Biochemist: The target is the quinol monooxygenase YgiN from Thermoactinomycetaceae, possibly just one domain of it. Its sequence is MNTHFGMYVKFTSHKGKRDLLVKELLTAAKNLQSIEGCLLYIINSSSSDENTVWVTEVWESPEAHKASLLLEESKAAIERAKNLIISVESIELSTIGGKGL

The starting design is an 81-residue minibinder: NPAFGSPRIRTFRLDSLEDLLEEMEDYLEYLRESGEGDEDKIRELEDLIEQAEDAIDSGDEEAYYSHAFPIAIYYIAIVSQ

Co-folded model of the target and the binder:
């Protein structure tokens, strides 16, 4: 059975910065459309917490995820986002499959 | 694997770069003692540790916060290997 590297990533933004963070994450998602090792990158605003964004990620492997962070576009996105965020939480998952994959 | 909690959940507050540094130092010690870390992983972790130390030692609040998020994100990628 072939599984993939999954992540739920929770970003907590500074007060009033969530929409800016969403904009940066959508730019990152657009840049990832050409990245073969990225299978899914979905940005979700929390319905109950105005400072929370969740990202659902699926990668071919942990190595593909790490390699994507080394791209110049990713480095630039991280630099633009660094002052918007007060905490990050990651939940590592083994993605088995599902609709959309 | 530092295994101090479930490897599935990692949380980093970016106003606590000292806590992130301590975790990275513990993980580096684990990798060196266990023999499980490859050379690239150890080198990358050492680089992040140096960045955190420099940001903390600078005494510059702006440097501290501007480095915390990038360090946390790259650390998450390293520990997921």
């Amino acid at each position: 059975m072939n599984t993939h590297f999954g992540m739920y990533v929770k970003f907590t933004s500074h007060k009033g910065k969530r929409d800016l963070l969403v904009k940066e994450l959508l730019t990152a998602a657009k840049n990832l459309q050409s990245i073969e090792g990225c299978l899914l990158y979905i940005i979700n605003s929390s319905s109950s917490d105005e400072n929370t964004v969740w990202v659902t990620e699926v990668w071919e492997s942990p190595e593909a995820h790490k390699a994507s962070l080394l791209l110049e576009e990713s480095k630039a996105a991280i630099e633009r986002a660094k002052n918007l965020i007060i905490s990050v939480e990651s939940i590592e998952l083994s993605t088995i499959g599902g609709k959309g994959l | 694997n530092p295994a101090f909690g479930s490897p599935r959940i990692r949380t980093f507050r970016l106003d606590s770069l000292e806590d992130l540094l301590e975790e990275m130092e513990d993980y580096l010690e684990y990798l060196r003692e266990s023999g499980e870390g490859d050379e690239d992983k150890i080198r990358e972790l050492e680089d992040l540790i140096e960045q955190a130390e420099d940001a903390i030692d600078s005494g510059d609040e702006e440097a501290y916060y501007s480095h915390a998020f990038p360090i946390a994100i790259y650390y998450i990628a390293i520990v997921s290997q």

Where does it sit on the target?

Structural biologist: Along the target's strand from I86 to E92 and against the neighbouring helical stretch from P62 to N83. The binder's first strand pairs with that target strand, while its third helix lies across the helical surface. All the structures and effects on binding here are computed, and none is measured. Each design is compared with the template, meaning the best one so far, and mutations always refer to the binder.

Biochemist: What does E44K do, in the binder's second helix?

Structural biologist: It is expected to hurt badly. E44 forms a salt bridge with target K66, and lysine puts a positive charge there instead, which probably repels it. Binder A77 also stops packing against K66, and binder Q81 loses its hydrogen bond to the backbone of target P62. The template keeps E44.

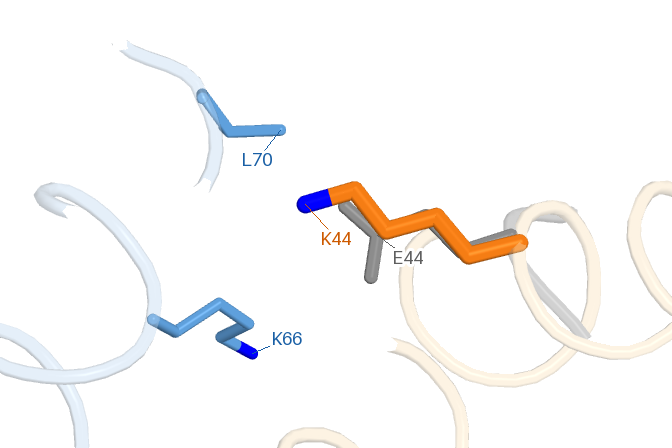
E44K beside target K66 and L70, with the old side chain gray, the new one orange and the target's residues blue. Each close-up shows one of several predicted models, with close polar atoms joined by dashes; the description keeps to bonds found in a majority of the models.

Biochemist: And P7A, in the loop before the strand?

Structural biologist: The model sees no real difference. Proline only grazes target E92, and alanine makes no consistent contact, so there seems little to lose. P7 stays.

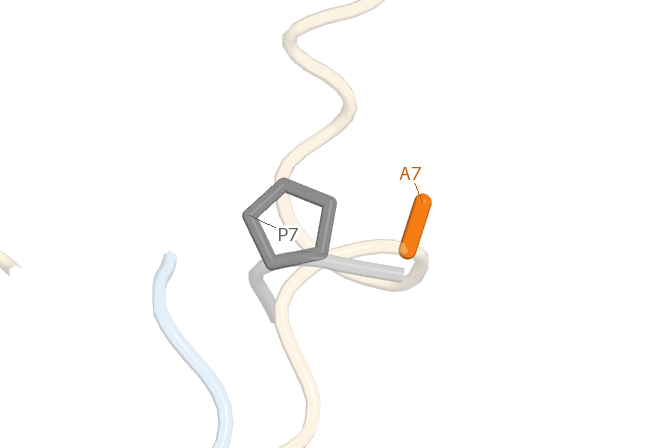
P7A, with the old binder laid onto the new pose and no target residue close enough to draw.

Biochemist: How about T11F+F12Y, on the strand itself?

Structural biologist: That design is more likely to bind, by the model. T11 rests against target E89, whereas the larger phenylalanine covers both S87 and E89. Y12 keeps the backbone hydrogen bond and packing that F12 has with target V88, and binder R8 gains a salt bridge to target E92. Broader coverage of the strand may explain the gain, but neither mutation can take the credit alone. Both enter the template.

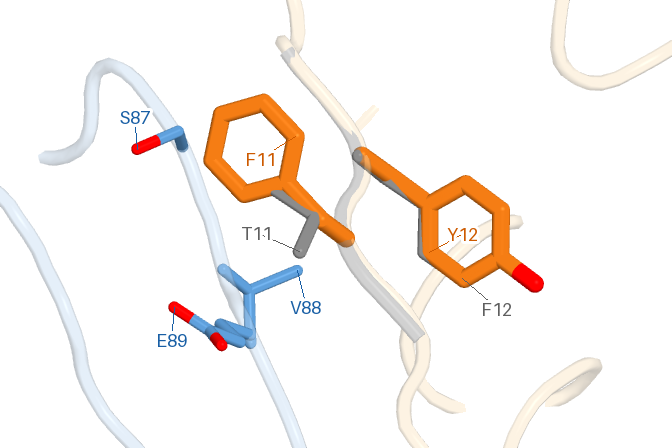
T11F+F12Y with target S87, V88 and E89.

Biochemist: What happens with E44Q?

Structural biologist: It is expected to hurt. Glutamine has nearly the shape of glutamate and still hydrogen-bonds to target K66, but it cannot form the salt bridge. Taken with E44K, this suggests that the negative charge itself matters. We keep glutamate.

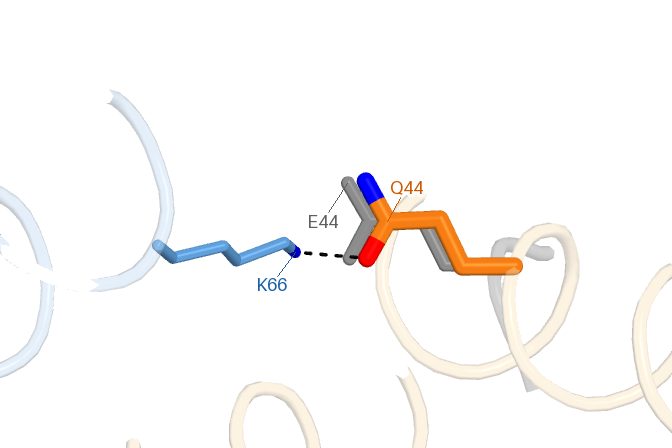
E44Q next to target K66.

Biochemist: And S66D, in the third helix?

Structural biologist: This one is expected to help. Serine simply lies against target K82, while aspartate keeps that contact and adds a salt bridge. Pairing with the lysine's positive charge is the likely benefit, and D66 joins the template.

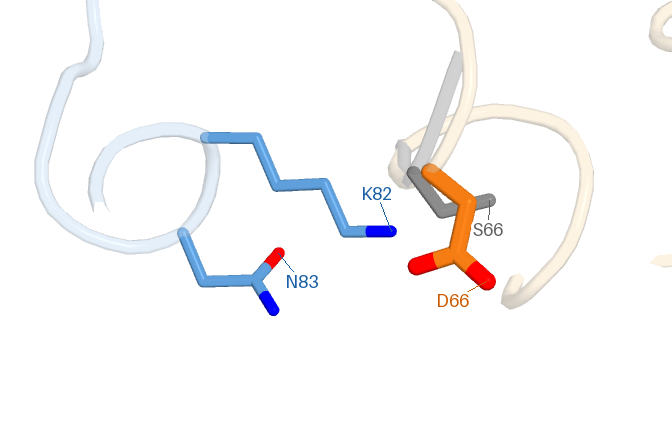
S66D near target K82 and N83.

Biochemist: What about Y12L+Y74F?

Structural biologist: By the model, it is far less likely to bind. L12 keeps the backbone hydrogen bond to target V88 but no longer packs against it. Binder Y74 hydrogen-bonds to the backbone of target L69 and packs against L69 and I78. Phenylalanine lacks the hydroxyl for that bond, and it touches target L69 and L70 instead. Binder I9 also loses target E89. The missing hydroxyl is a plausible cause, though the two mutations can't be separated. Both tyrosines stay.

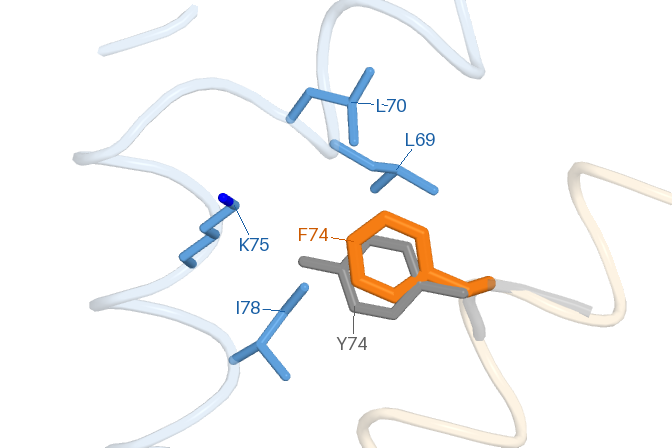
Y74F among target L69, L70, K75 and I78.

Biochemist: How does R8K+F69L fare?

Structural biologist: Predicted binding is about the same. In the loop, K8 keeps arginine's backbone hydrogen bond and packing with target E92. In the helix, the binder's new L69 still contacts target I78, A81, K82 and I85, but unlike phenylalanine it doesn't reach target F11. Binder I73 picks up target I78, while binder Y12 and I76 lose their packing on target V88. A smaller hydrophobic residue seems adequate for this largely nonpolar patch. The template is unchanged.

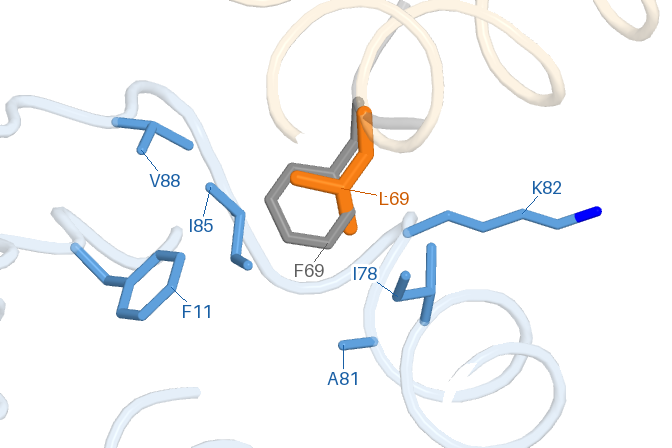
F69L with target F11, I78, A81, K82, I85 and V88.

Biochemist: And Y74R?

Structural biologist: The model expects it to hurt. Arginine only brushes target L69, giving up tyrosine's hydrogen bond to that backbone and its packing on L69 and I78. A flexible, charged side chain is probably a poor substitute for a ring that covers nonpolar residues while holding a hydroxyl in place. Y74 remains.

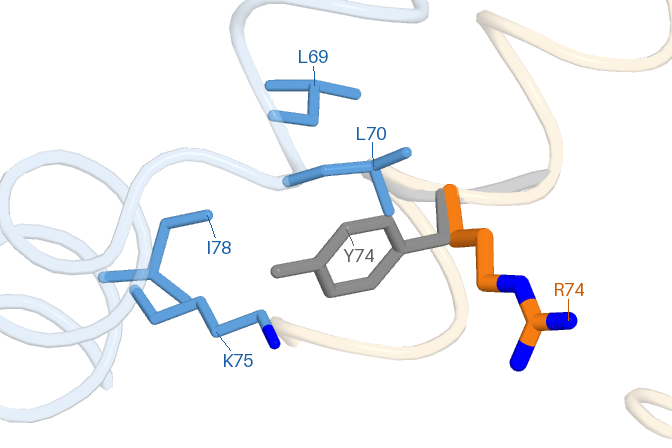
Y74R among target L69, L70, K75 and I78.

Biochemist: What does R8K do by itself?

Structural biologist: It is expected neither to help nor to hurt. Lysine keeps the backbone hydrogen bond and packing with target E92, and forms a salt bridge to it here. Both side chains are long and positive, which may make them interchangeable. R8 stays.

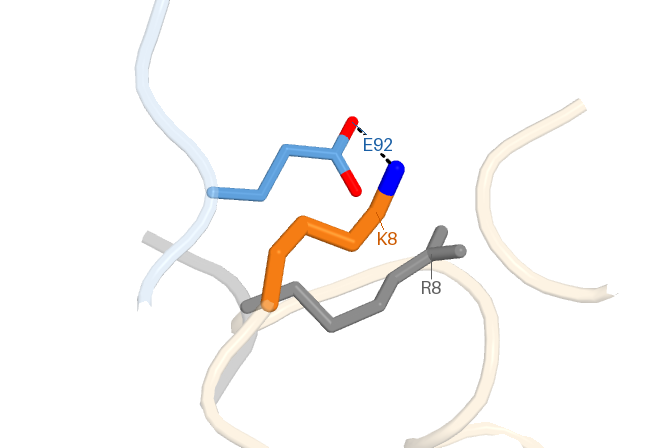
R8K beside target E92.

Biochemist: What about I9T+Y64K+F69L+P70R?

Structural biologist: The model makes this design more likely to bind. On the strand, T9 keeps target E89 but gives up isoleucine's contact with I91. Binder position 64 has no regular contact as either residue. Binder L69 again holds target I78, A81, K82 and I85 without reaching F11. P70 packs against target I78, whereas R70 only skims I78 and E79.

Elsewhere, binder Y65 gains hydrogen bonds to target H14 and the backbone of I85, and binder I73 gains target I78. Packing is lost between binder D66 and target K82, binder Y74 and target I78, and binder I76 and target V88. The helix may be settling differently, but the contacts single out no one mutation. All four go into the template.

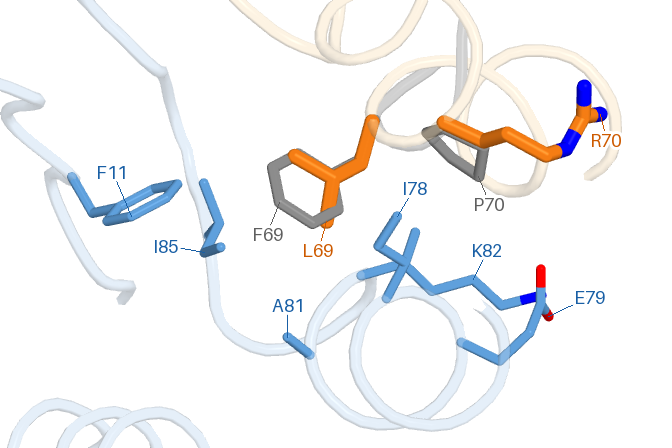
F69L+P70R with target F11, I78, E79, A81, K82 and I85.

Biochemist: And S34T, in the first helix?

Structural biologist: The prediction hardly moves. Neither serine nor threonine makes a lasting contact with the target, as fits a position away from the interface. We keep S34.

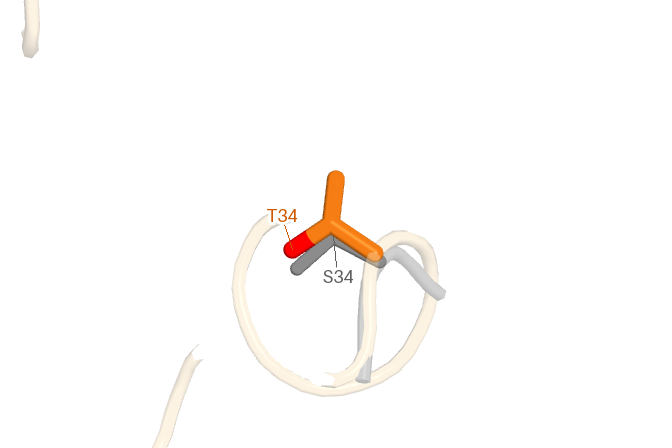
S34T, with no target residue close enough to draw.

Biochemist: How does R8K behave on this template?

Structural biologist: It is about as likely to bind, by the model. This time arginine has the salt bridge to target E92 and lysine doesn't, while the backbone hydrogen bond and packing persist. That salt bridge appears to count for little, and R8 remains.

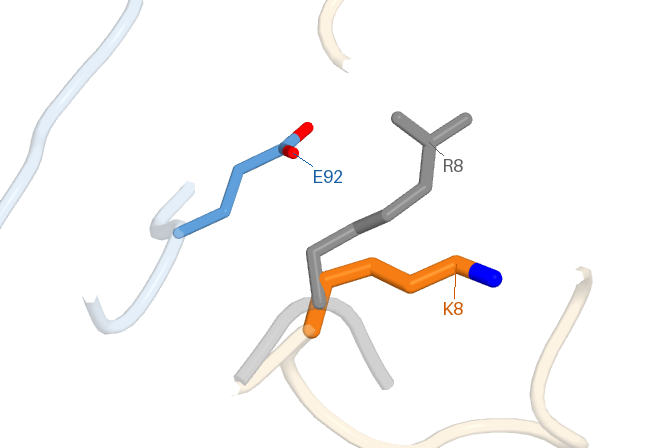
R8K and target E92.

Biochemist: What comes of T9A+Y12W?

Structural biologist: The pair is expected to hurt. Alanine loses threonine's contact with target E89, and binder R8 no longer packs against target E92. Tryptophan keeps the backbone hydrogen bond to target V88 but adds no contact for its bulk. The cost could come from thinner packing, alanine's weaker preference for strands, or the larger ring. The template keeps T9 and Y12.

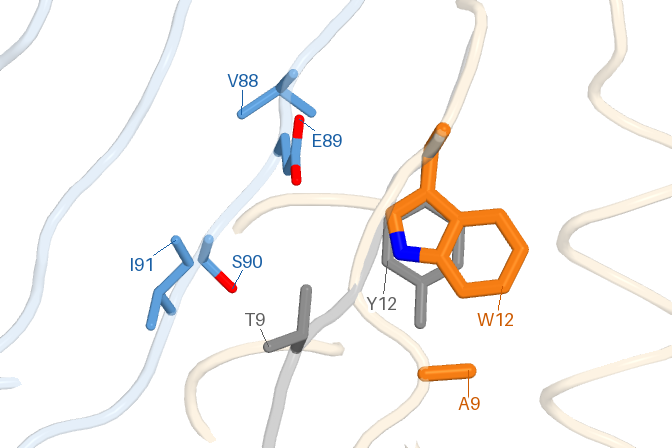
T9A+Y12W along target V88, E89, S90 and I91.

Biochemist: And Y65R, in the third helix?

Structural biologist: No real change is expected. Tyrosine's hydrogen bonds to target H14 and the backbone of I85 both disappear, and arginine finds no stable partner. The contacts don't explain why that costs so little, but it argues against crediting those bonds for the earlier gain. Y65 stays.

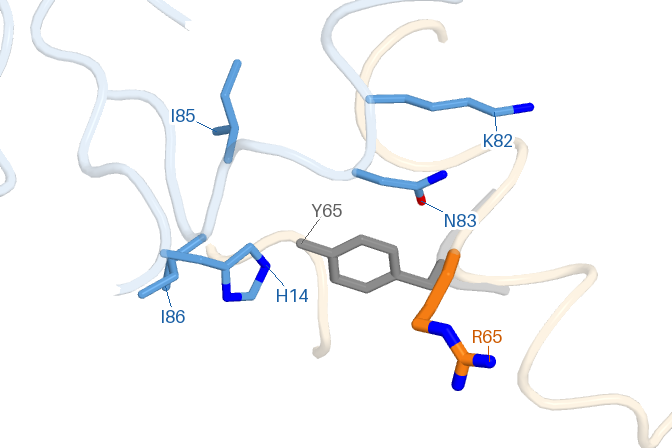
Y65R near target H14, K82, N83, I85 and I86.

Biochemist: How about T9V+S16N?

Structural biologist: By the model, it comes out level with the template. Valine keeps target E89 and regains I91, while binder loop position 16 makes no regular contact either way. Binder Y65 adds a hydrogen bond to the backbone of target K82. Threonine and valine are both beta-branched and suit strands, which may be why either serves. Neither mutation is kept.

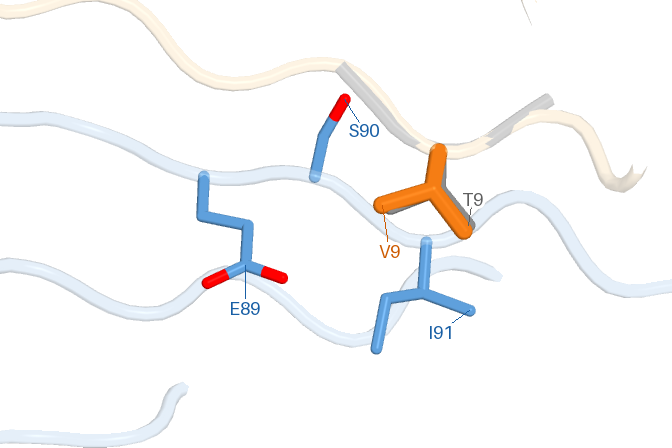
T9V with target E89, S90 and I91.

Biochemist: What does Y65W do?

Structural biologist: It leaves predicted binding much as it is. Tryptophan trades tyrosine's hydrogen bonds to target H14 and I85 for packing against H14. With arginine also tolerated, this position seems permissive. The template retains tyrosine.

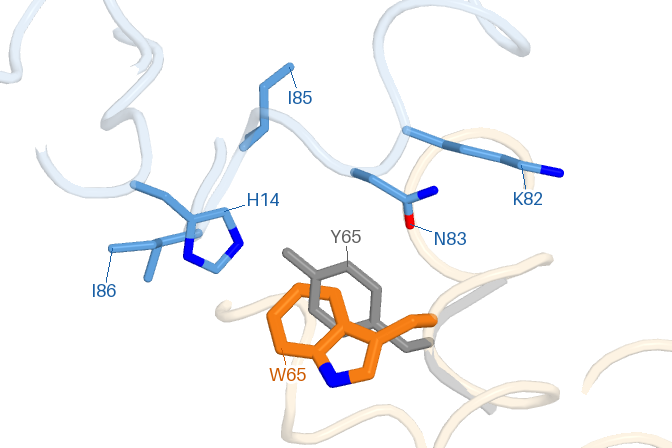
Y65W near target H14, K82, N83, I85 and I86.

Biochemist: And Q81V, at the binder's C-terminus?

Structural biologist: The model expects little effect. Glutamine hydrogen-bonds to the backbone of target P62 and lies against K66. Valine can't make that side-chain bond, but it packs against target P62, E63 and K66, which may compensate. Q81 stays.

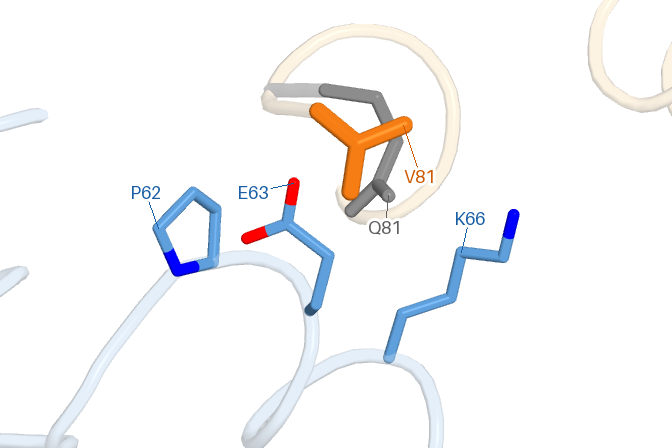
Q81V with target P62, E63 and K66.

Biochemist: What about R8K+R10Y?

Structural biologist: It is no more or less likely to bind, by the model. K8 loses the salt bridge to target E92 but keeps the backbone bond and packing. Y10 preserves the strand's backbone hydrogen bond to target S90 and adds packing there, and binder L14 gains target S87. The backbone pairing survives, and it probably matters more than these side chains. Both arginines stay.

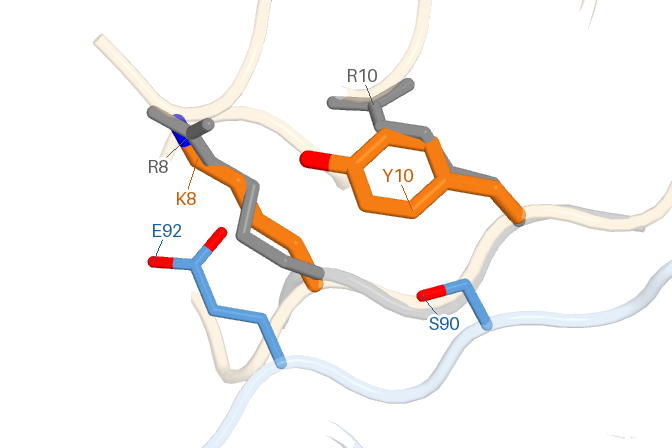
R8K+R10Y with target S90 and E92.

Biochemist: So which design is best overall?

Structural biologist: The one carrying I9T+T11F+F12Y+Y64K+S66D+F69L+P70R. By the model, it is far more likely to bind than the starting design, and its interface is predicted with confidence. Its sequence is NPAFGSPRTRFYRLDSLEDLLEEMEDYLEYLRESGEGDEDKIRELEDLIEQAEDAIDSGDEEAKYDHALRIAIYYIAIVSQ

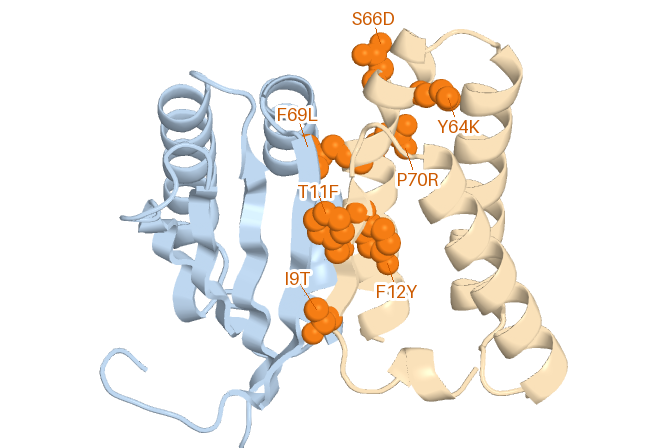
The whole final complex, with the target pale blue, the binder pale orange and the side chains that differ from the start as orange spheres.

Biochemist: What does this target want from a binder?

Structural biologist: The predictions favor a strand whose backbone, at binder positions 8, 10 and 12 and the following L14, pairs with target E92, S90, V88 and I86. They accept arginine or lysine at binder position 8 and a beta-branched residue at 9, and favor F11 and Y12 as a pair. On the helix, they favor hydrophobic residues at binder positions 69 and 73 over the patch around target I78, and tyrosine at 74 to bond with the backbone of target L69.

They also favor acidic side chains facing the target's lysines. The clearest case is binder E44 opposite target K66. Binder D66 is expected to help too, although its salt bridge to target K82 doesn't persist in the final model. Binder positions 7, 34, 65 and 81 tolerate the substitutions tried. The predictions argue against neutralizing or reversing the charge at 44, putting arginine at 74, and using either Y12L+Y74F or T9A+Y12W.